# A nanobody against an ArsR family regulator

The target is a DNA-binding transcriptional regulator of the ArsR family from Actinomycetes, possibly a single domain of it.

Target sequence: MATLWALAPSLDATALRSLFGASRAALLGFLGEPLPTVELARRLKVAPSAVSQHLRVLYATGLVTRARGGRHVLYRRSRLGDQLVV

Starting nanobody sequence: QVQLVESGGGSVQAGGSLRLSCAASGSISSFLAVGWYRQAPGKQRELVAAIFRGGITDYADFVKGRFTISRDNAKNTVYLQMNSLKPEDTAVYYCKALLLIDRTTYRLGDYWGQGTQVTVSS

Backbone model:
Amino acid sequence: MATLWALAPSLDATALRSLFGASRAALLGFLGEPLPTVELARRLKVAPSAVSQHLRVLYATGLVTRARGGRHVLYRRSRLGDQLVV
Amino acid sequence: QVQLVESGGGSVQAGGSLRLSCAASGSISSFLAVGWYRQAPGKQRELVAAIFRGGITDYADFVKGRFTISRDNAKNTVYLQMNSLKPEDTAVYYCKALLLIDRTTYRLGDYWGQGTQVTVSS
């Protein structure tokens, strides 16, 4: 039996948290601008290694991109990631 | 219209196995993320496992290697293989999905299934 409910899809922070968890949802919120892992770790108040693990999921999912910014890799939301943070 | 259809629930004895399926009906491009949740009577709904586009998976600690989440993108279906089942696994299992509905327009949706009962007898 199929359940039918969504005629107009909507996304919010709750949907992000339920599947990605609070930390990954927060990271997506920060990543409207390019940021390095150490700054994201500072904002989340966790070790950089924990942020790197979250970014691996977000990058593999296609929600963030990365690029070199001098000595550091900078992450930001992809075009798809921007759709999730509306 | 997009709908999530769970199947594969039922009754088994402890030590047995079940395979749950969550299929998206309707026209979608892909799953971005799919999770299985469970809710036992009197308890809050809890995440069991999740799979993300790109193939990375997460499991709750209580799974302890007994369950495997996987997907078949051609069928728009996600599976939860549940082995070594225990009476404590008795619950209604729900899939929740974040779907990419249309790749060209970047239209997204998030959906819950209606749930499928899993009962594990001693």

Residues are numbered sequentially along each chain, without an antibody numbering scheme. None of these nanobodies has been made or tested, and all structures and binding effects are computed.

The site is mostly helical. In the starting model, the binder's A33 (CDR1) and F52 (CDR2) meet target L19 and F20, while its D58 forms a salt bridge with target R24. CDR3 reaches target L11 and the stretch from R79 to L84. Each variant carries swaps in the binder and is compared with the parent sequence, meaning the best design so far.

## The hydrophobic patch and its rim

F52G is predicted to make the binder far less potent than the parent sequence. The CDR2 phenylalanine lies against target L19, F20 and V57, and with glycine there the model finds no reliable binding arrangement. Removing the ring probably leaves this greasy surface uncovered.

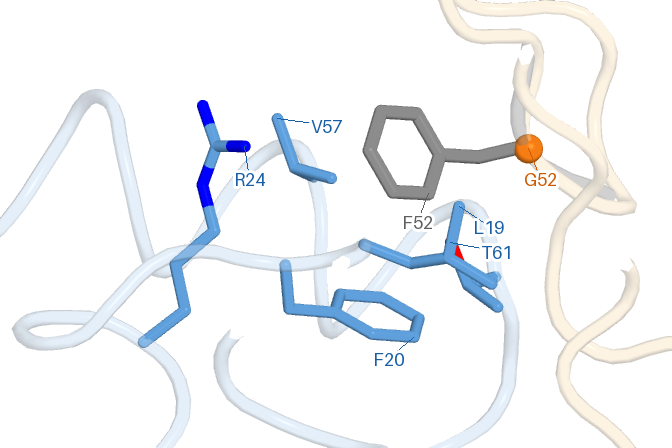
F52G, laid onto the parent's pose near target L19, F20 and V57, with the old side chain in gray, the new one in orange and target residues in blue. Throughout, dashed lines are the polar contacts of just the one model drawn; the text goes by what most predictions agree on, which may be fewer bonds.

Our calculations indicate that D110N is roughly neutral toward complex formation. Aspartate and asparagine both rest against target L11 from this CDR3 position, so the negative charge seems to contribute little. Elsewhere, binder L108 gains target L80, and binder R53 loses a backbone hydrogen bond to target T61. The parent sequence stays.

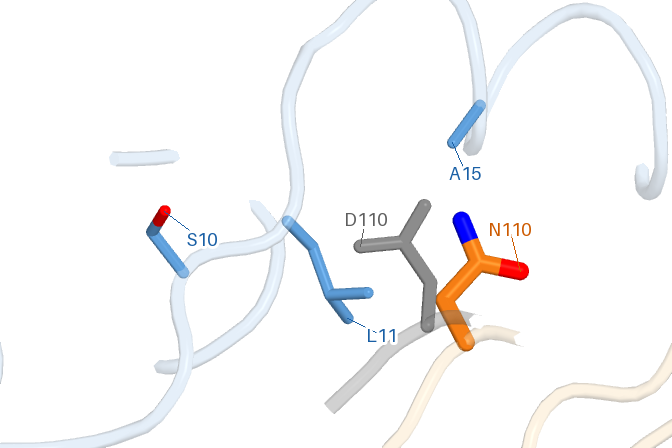
D110N beside target S10, L11 and A15.

For predicted binding, A33K is strongly detrimental. The small CDR1 alanine fits against target L19 and F20, whereas the lysine variant has no dependable pose. A long, charged side chain probably finds neither room nor a partner there.

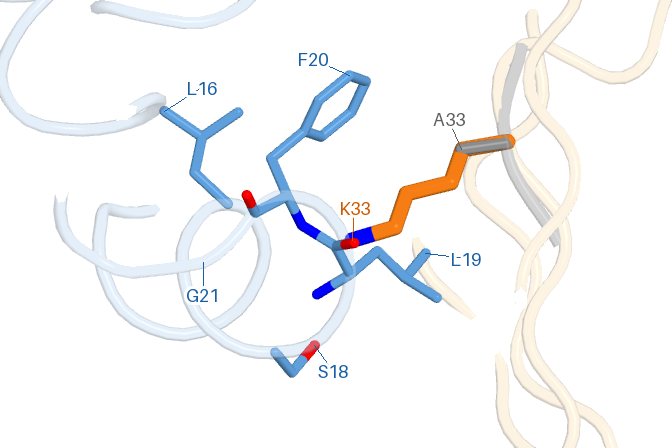
A33K, laid onto the parent's pose near target S18, L19 and F20.

L98E may leave the binder much less potent, the model predicts. This CDR3 leucine contacts target L11 and L84, and glutamate yields no trustworthy complex. Burying a carboxylate among leucines would cost it its water with little in return.

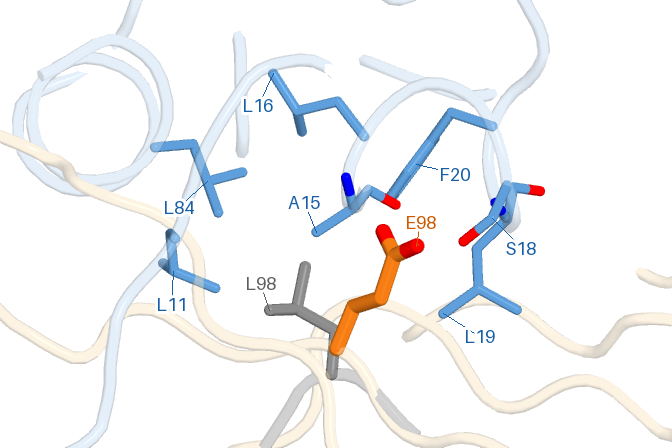
L98E, laid onto the parent's pose near target L11, L19 and L84.

The calculations suggest that F52L strongly disfavors complex formation. Leucine is still hydrophobic, yet the model can no longer place the binder with certainty. Covering target L19, F20 and V57 may require a broad, flat ring.

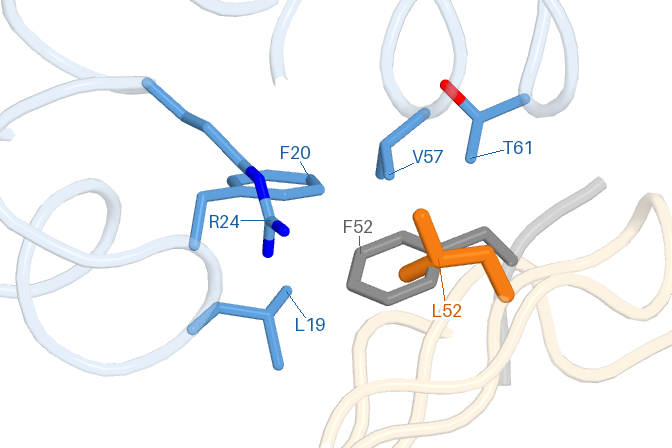
F52L near target L19, F20 and V57.

L98Y is expected to be very detrimental to binding. Leucine's contacts with target L11 and L84 give way to an uncertain pose. Tyrosine may be too bulky for the space, and it also brings a hydroxyl into nonpolar surroundings.

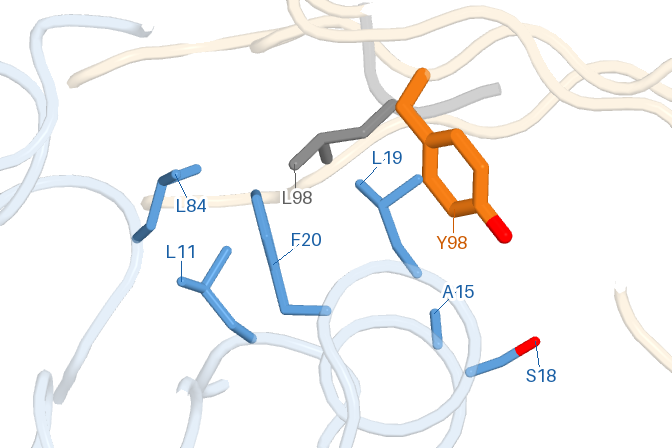
L98Y near target L11, F20 and L84.

## Along the CDR1 and CDR3 backbones

V34P+A97T is predicted to render the binder far less potent. V34 in CDR1 and A97 in CDR3 only graze target L19, so lost contacts hardly explain why no reliable complex emerges. Proline or the branched threonine might disturb the nanobody's own structure, but their effects cannot be separated.

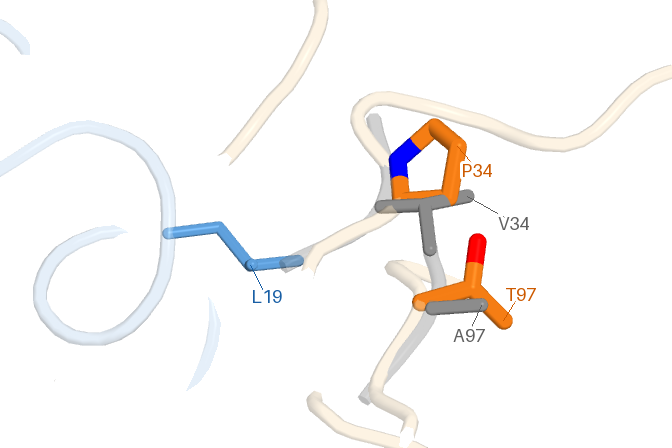
V34P+A97T, laid onto the parent's pose beside target L19.

Our calculations indicate that G109A strongly favors complex formation. The CDR3 glycine has no consistent target contact and alanine merely brushes target L11, but the whole pose shifts. Binder Y37 leaves target S18 and hydrogen-bonds to the backbone of target L19. Binder K96 gains target A15 and L16, while binder L32 loses target L80.

So slight a contact from the methyl group is unlikely to explain the gain. Alanine may instead restrict the loop to a shape that seats better. This variant becomes the parent sequence.

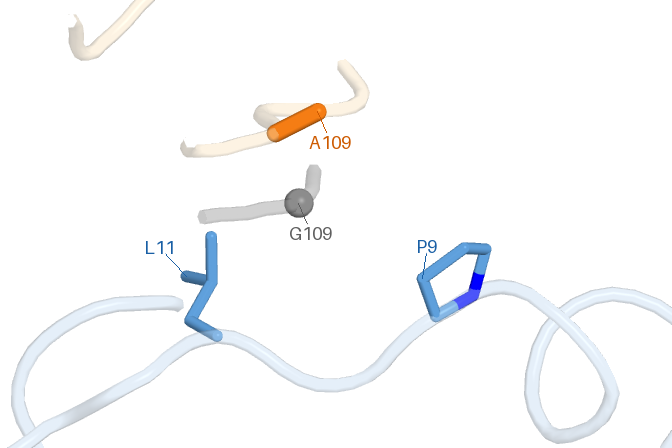
G109A beside target P9 and L11.

## CDR2 and CDR3 across the site

For modelled binding, F52L on this parent is strongly detrimental. In the shifted pose, F52 lies against target F20, V57 and T61, and leucine again gives no credible complex. The apparent need for a ring survives the change of neighbors.

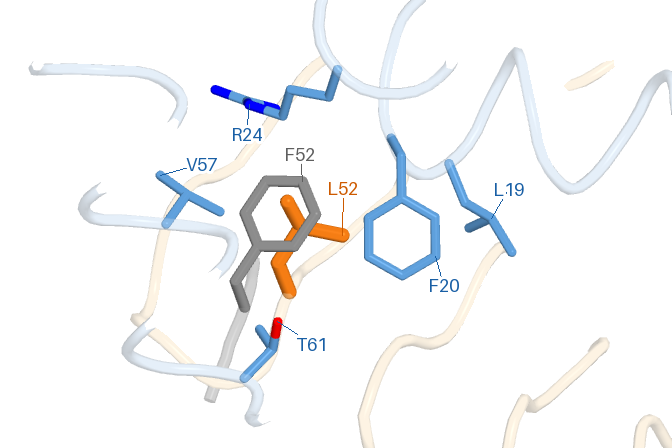
F52L near target F20, V57 and T61.

F52R+D110S is expected to make the binder much less potent, and its pose is unresolved. Binder D110 now touches target L11, D12 and L16 and hydrogen-bonds to the D12 backbone, despite their like charges. Arginine, meanwhile, replaces the ring against target F20 and V57 with a positive charge near target R24. Earlier variants make F52R the likelier cause, though it is not isolated here.

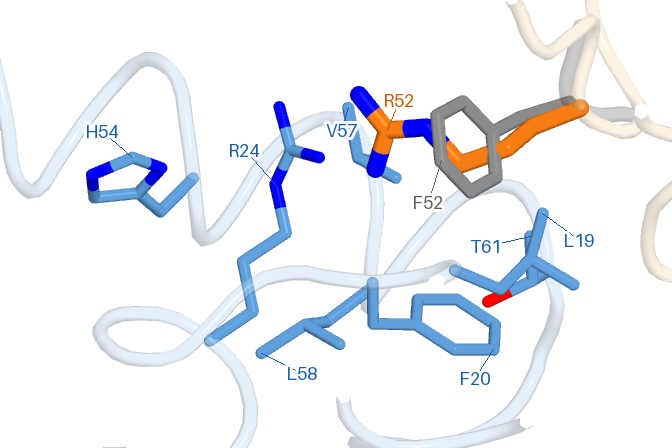
F52R, laid onto the parent's pose near target F20, R24 and V57.

The calculations indicate that L98F strongly disfavors complex formation. L98 now sits against target L16 and F20, and phenylalanine leaves the binding arrangement uncertain. Since this ring has no hydroxyl, bulk or shape looks like the problem it shares with tyrosine.

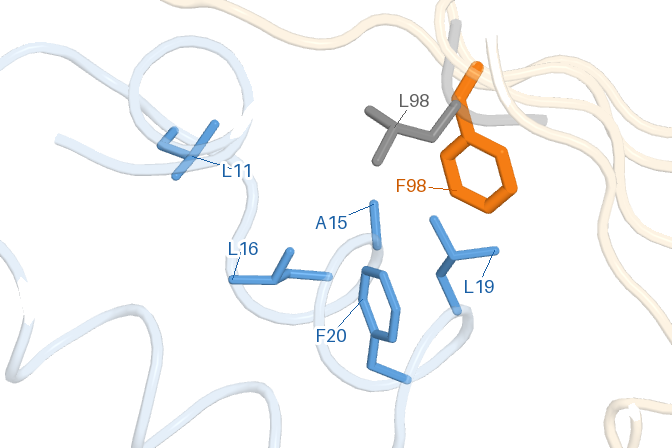
L98F near target L16, L19 and F20.

For predicted binding, R107D is highly detrimental. The CDR3 arginine only skims target A8 and Q83, and aspartate makes no lasting contact. However, the neighboring binder residues Y106 and L108 both lose backbone hydrogen bonds to target Q83. Binder K96 also loses target L16, although binder L32 regains target L80. R107 may therefore matter by holding the loop in position.

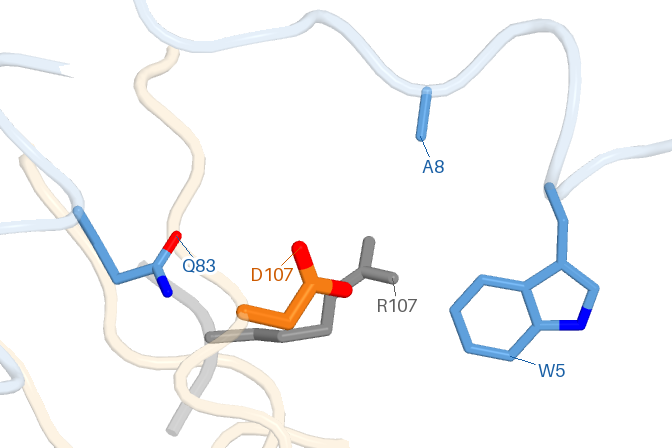
R107D near target W5, A8 and Q83.

F52V may render the binder far less potent, according to the model. No dependable pose remains once the ring against target F20, V57 and T61 is gone. Valine is shorter than leucine and presumably cannot span this surface either.

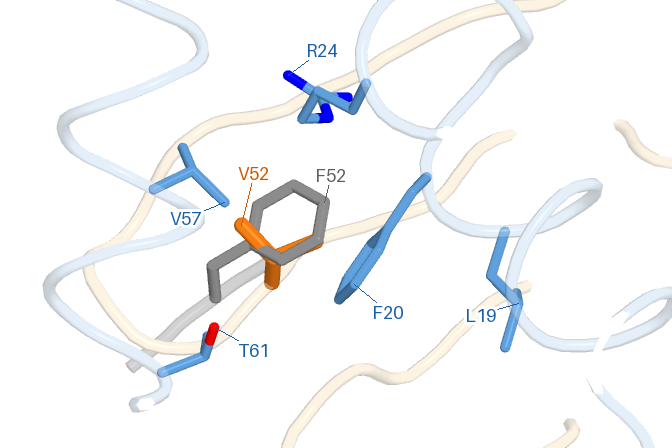
F52V near target F20, V57 and T61.

## The flanks of the patch

Our calculations indicate that I56F+D110F favors complex formation. In CDR2, F56 keeps isoleucine's contacts with target R56 and V57 and adds target A60. In CDR3, F110 rests against target L11 and A15, giving up the hydrogen bond to target D12 but also removing the like-charge pairing.

Some contacts disappear: binder K96 and L98 leave target L16, and binder L108 leaves target L11. Both rings plausibly suit their largely nonpolar surroundings, but neither can take the credit alone. Both are carried into the new parent sequence.

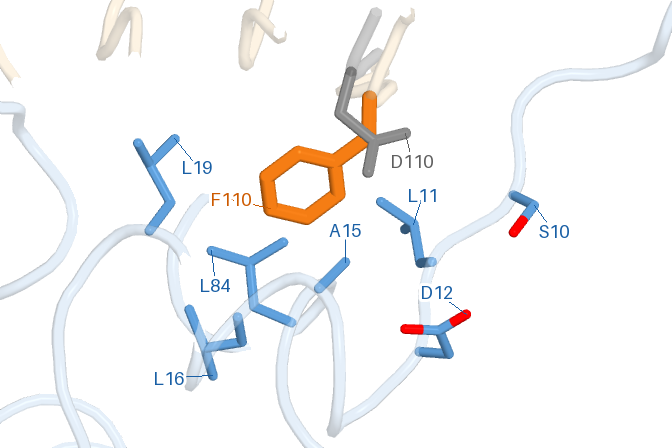
D110F near target L11, D12 and A15.

A33M+F56I is predicted to be very detrimental to binding. The parent's A33 meets target L19 and F20, and its F56 meets target R56, V57 and A60, but the variant cannot be placed reliably. Earlier parents tolerated I56, so crowding by methionine is the stronger suspect, though the swaps are not tried separately.

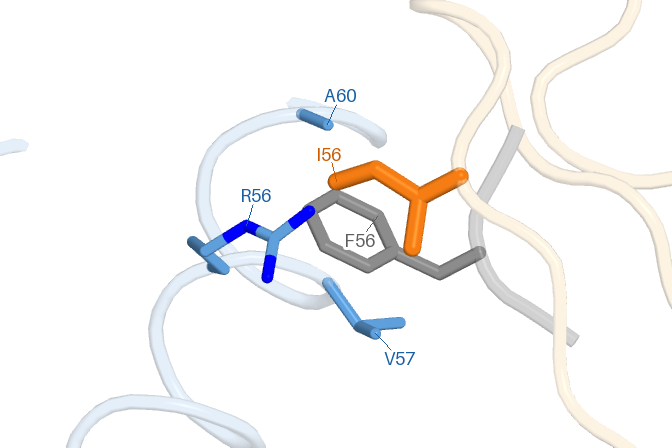
F56I near target R56, V57 and A60.

L98E is expected to make this parent far less potent as well. The leucine now contacts target F20 and L84, and glutamate again yields no convincing complex. Its neighbors have changed, but they remain hydrophobic and offer a charge no partner.

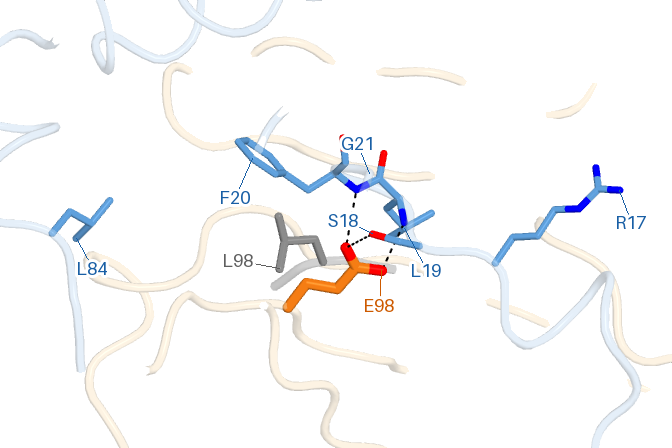
L98E near target L19, F20 and L84.

## The R79 helix and the central patch

The calculations suggest that Y106E favors complex formation. The CDR3 tyrosine leans against target R79 and L80. Glutamate trades that packing for a salt bridge with R79 and keeps the backbone hydrogen bond to target Q83. Unlike position 98, this spot offers a carboxylate a complementary charge, which likely explains the gain. The variant becomes the parent sequence.

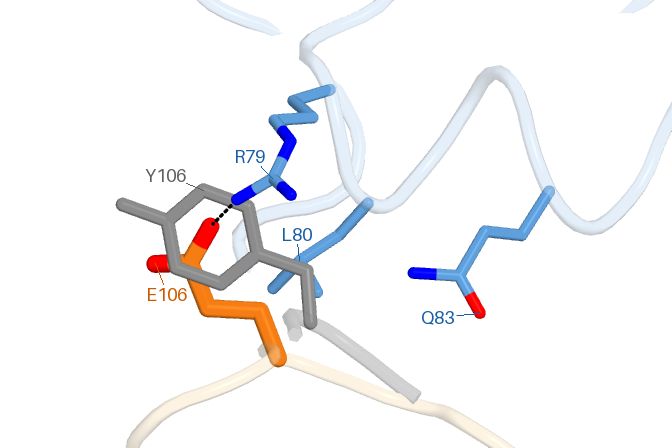
Y106E beside target R79, L80 and Q83.

For modelled binding, A50V+F52Y is detrimental. CDR2 position 50 only grazes target L19 as either residue. Y52 retains contact with target F20, V57 and T61, adds L19, and hydrogen-bonds to target R24 and the L19 backbone. Binder K96 and F110 also gain target contacts, while binder A33 loses target L19.

The added contacts do not explain the decline. Burying a hydroxyl or crowding by valine could cost more than they return, but neither swap is isolated.

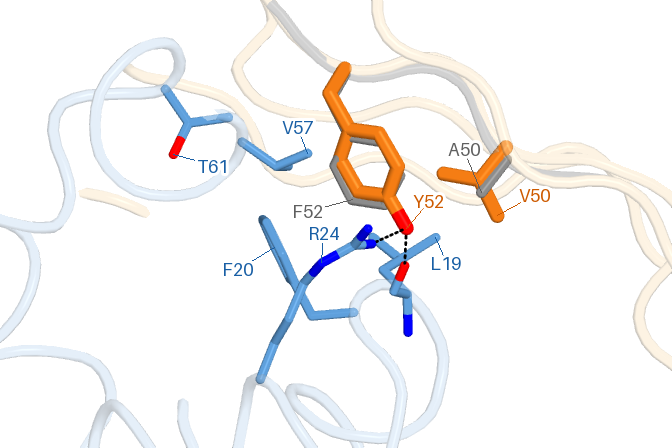
A50V+F52Y near target L19, F20 and R24.

L98N is predicted to leave the binder much less potent. Replacing the leucine against target F20 and L84 gives no reliable pose. Asparagine is uncharged and similar in size, so polarity alone may be enough to spoil the fit.

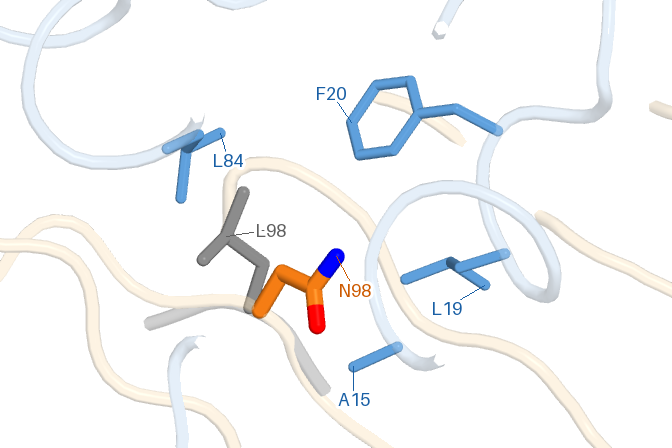
L98N, laid onto the parent's pose near target F20 and L84.

## The complete interface

The best design carries I56F+Y106E+G109A+D110F. It is predicted to bind far better than the starting nanobody, with a confidently modelled interface.

Best nanobody sequence: QVQLVESGGGSVQAGGSLRLSCAASGSISSFLAVGWYRQAPGKQRELVAAIFRGGFTDYADFVKGRFTISRDNAKNTVYLQMNSLKPEDTAVYYCKALLLIDRTTERLAFYWGQGTQVTVSS

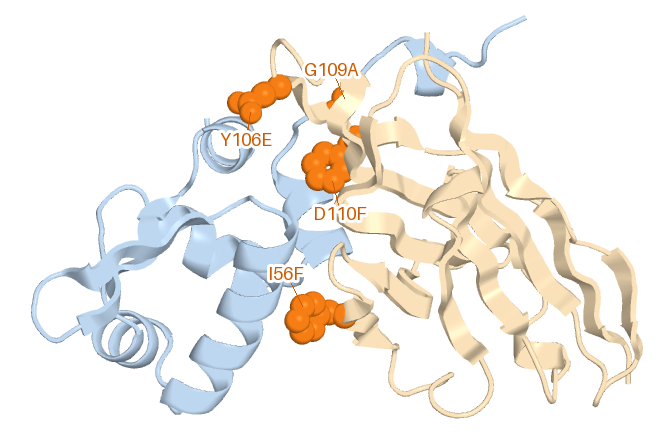
The whole complex, with the target in pale blue, the binder in pale orange and side chains that differ from the start as orange spheres.

The predictions favor a closely fitted hydrophobic center over target L19, F20, V57 and L84. On the binder, that means a small alanine at 33, phenylalanine at 52 and leucine at 98. Around this center, they favor alanine at 109 and, as a pair, phenylalanines at 56 and 110, facing target R56 to A60 and target L11 and A15, respectively.

Acidic side chains suit places where the target offers an arginine, with binder D58 meeting R24 and binder E106 meeting R79. The predictions also favor keeping binder R107 and the neighboring backbone hydrogen bonds to target Q83.

They argue against nonaromatic residues at 52, long side chains at 33, polar or aromatic residues at 98, and aspartate at 107. The pairs V34P+A97T and A50V+F52Y are also disfavored, the latter even though it adds hydrogen bonds.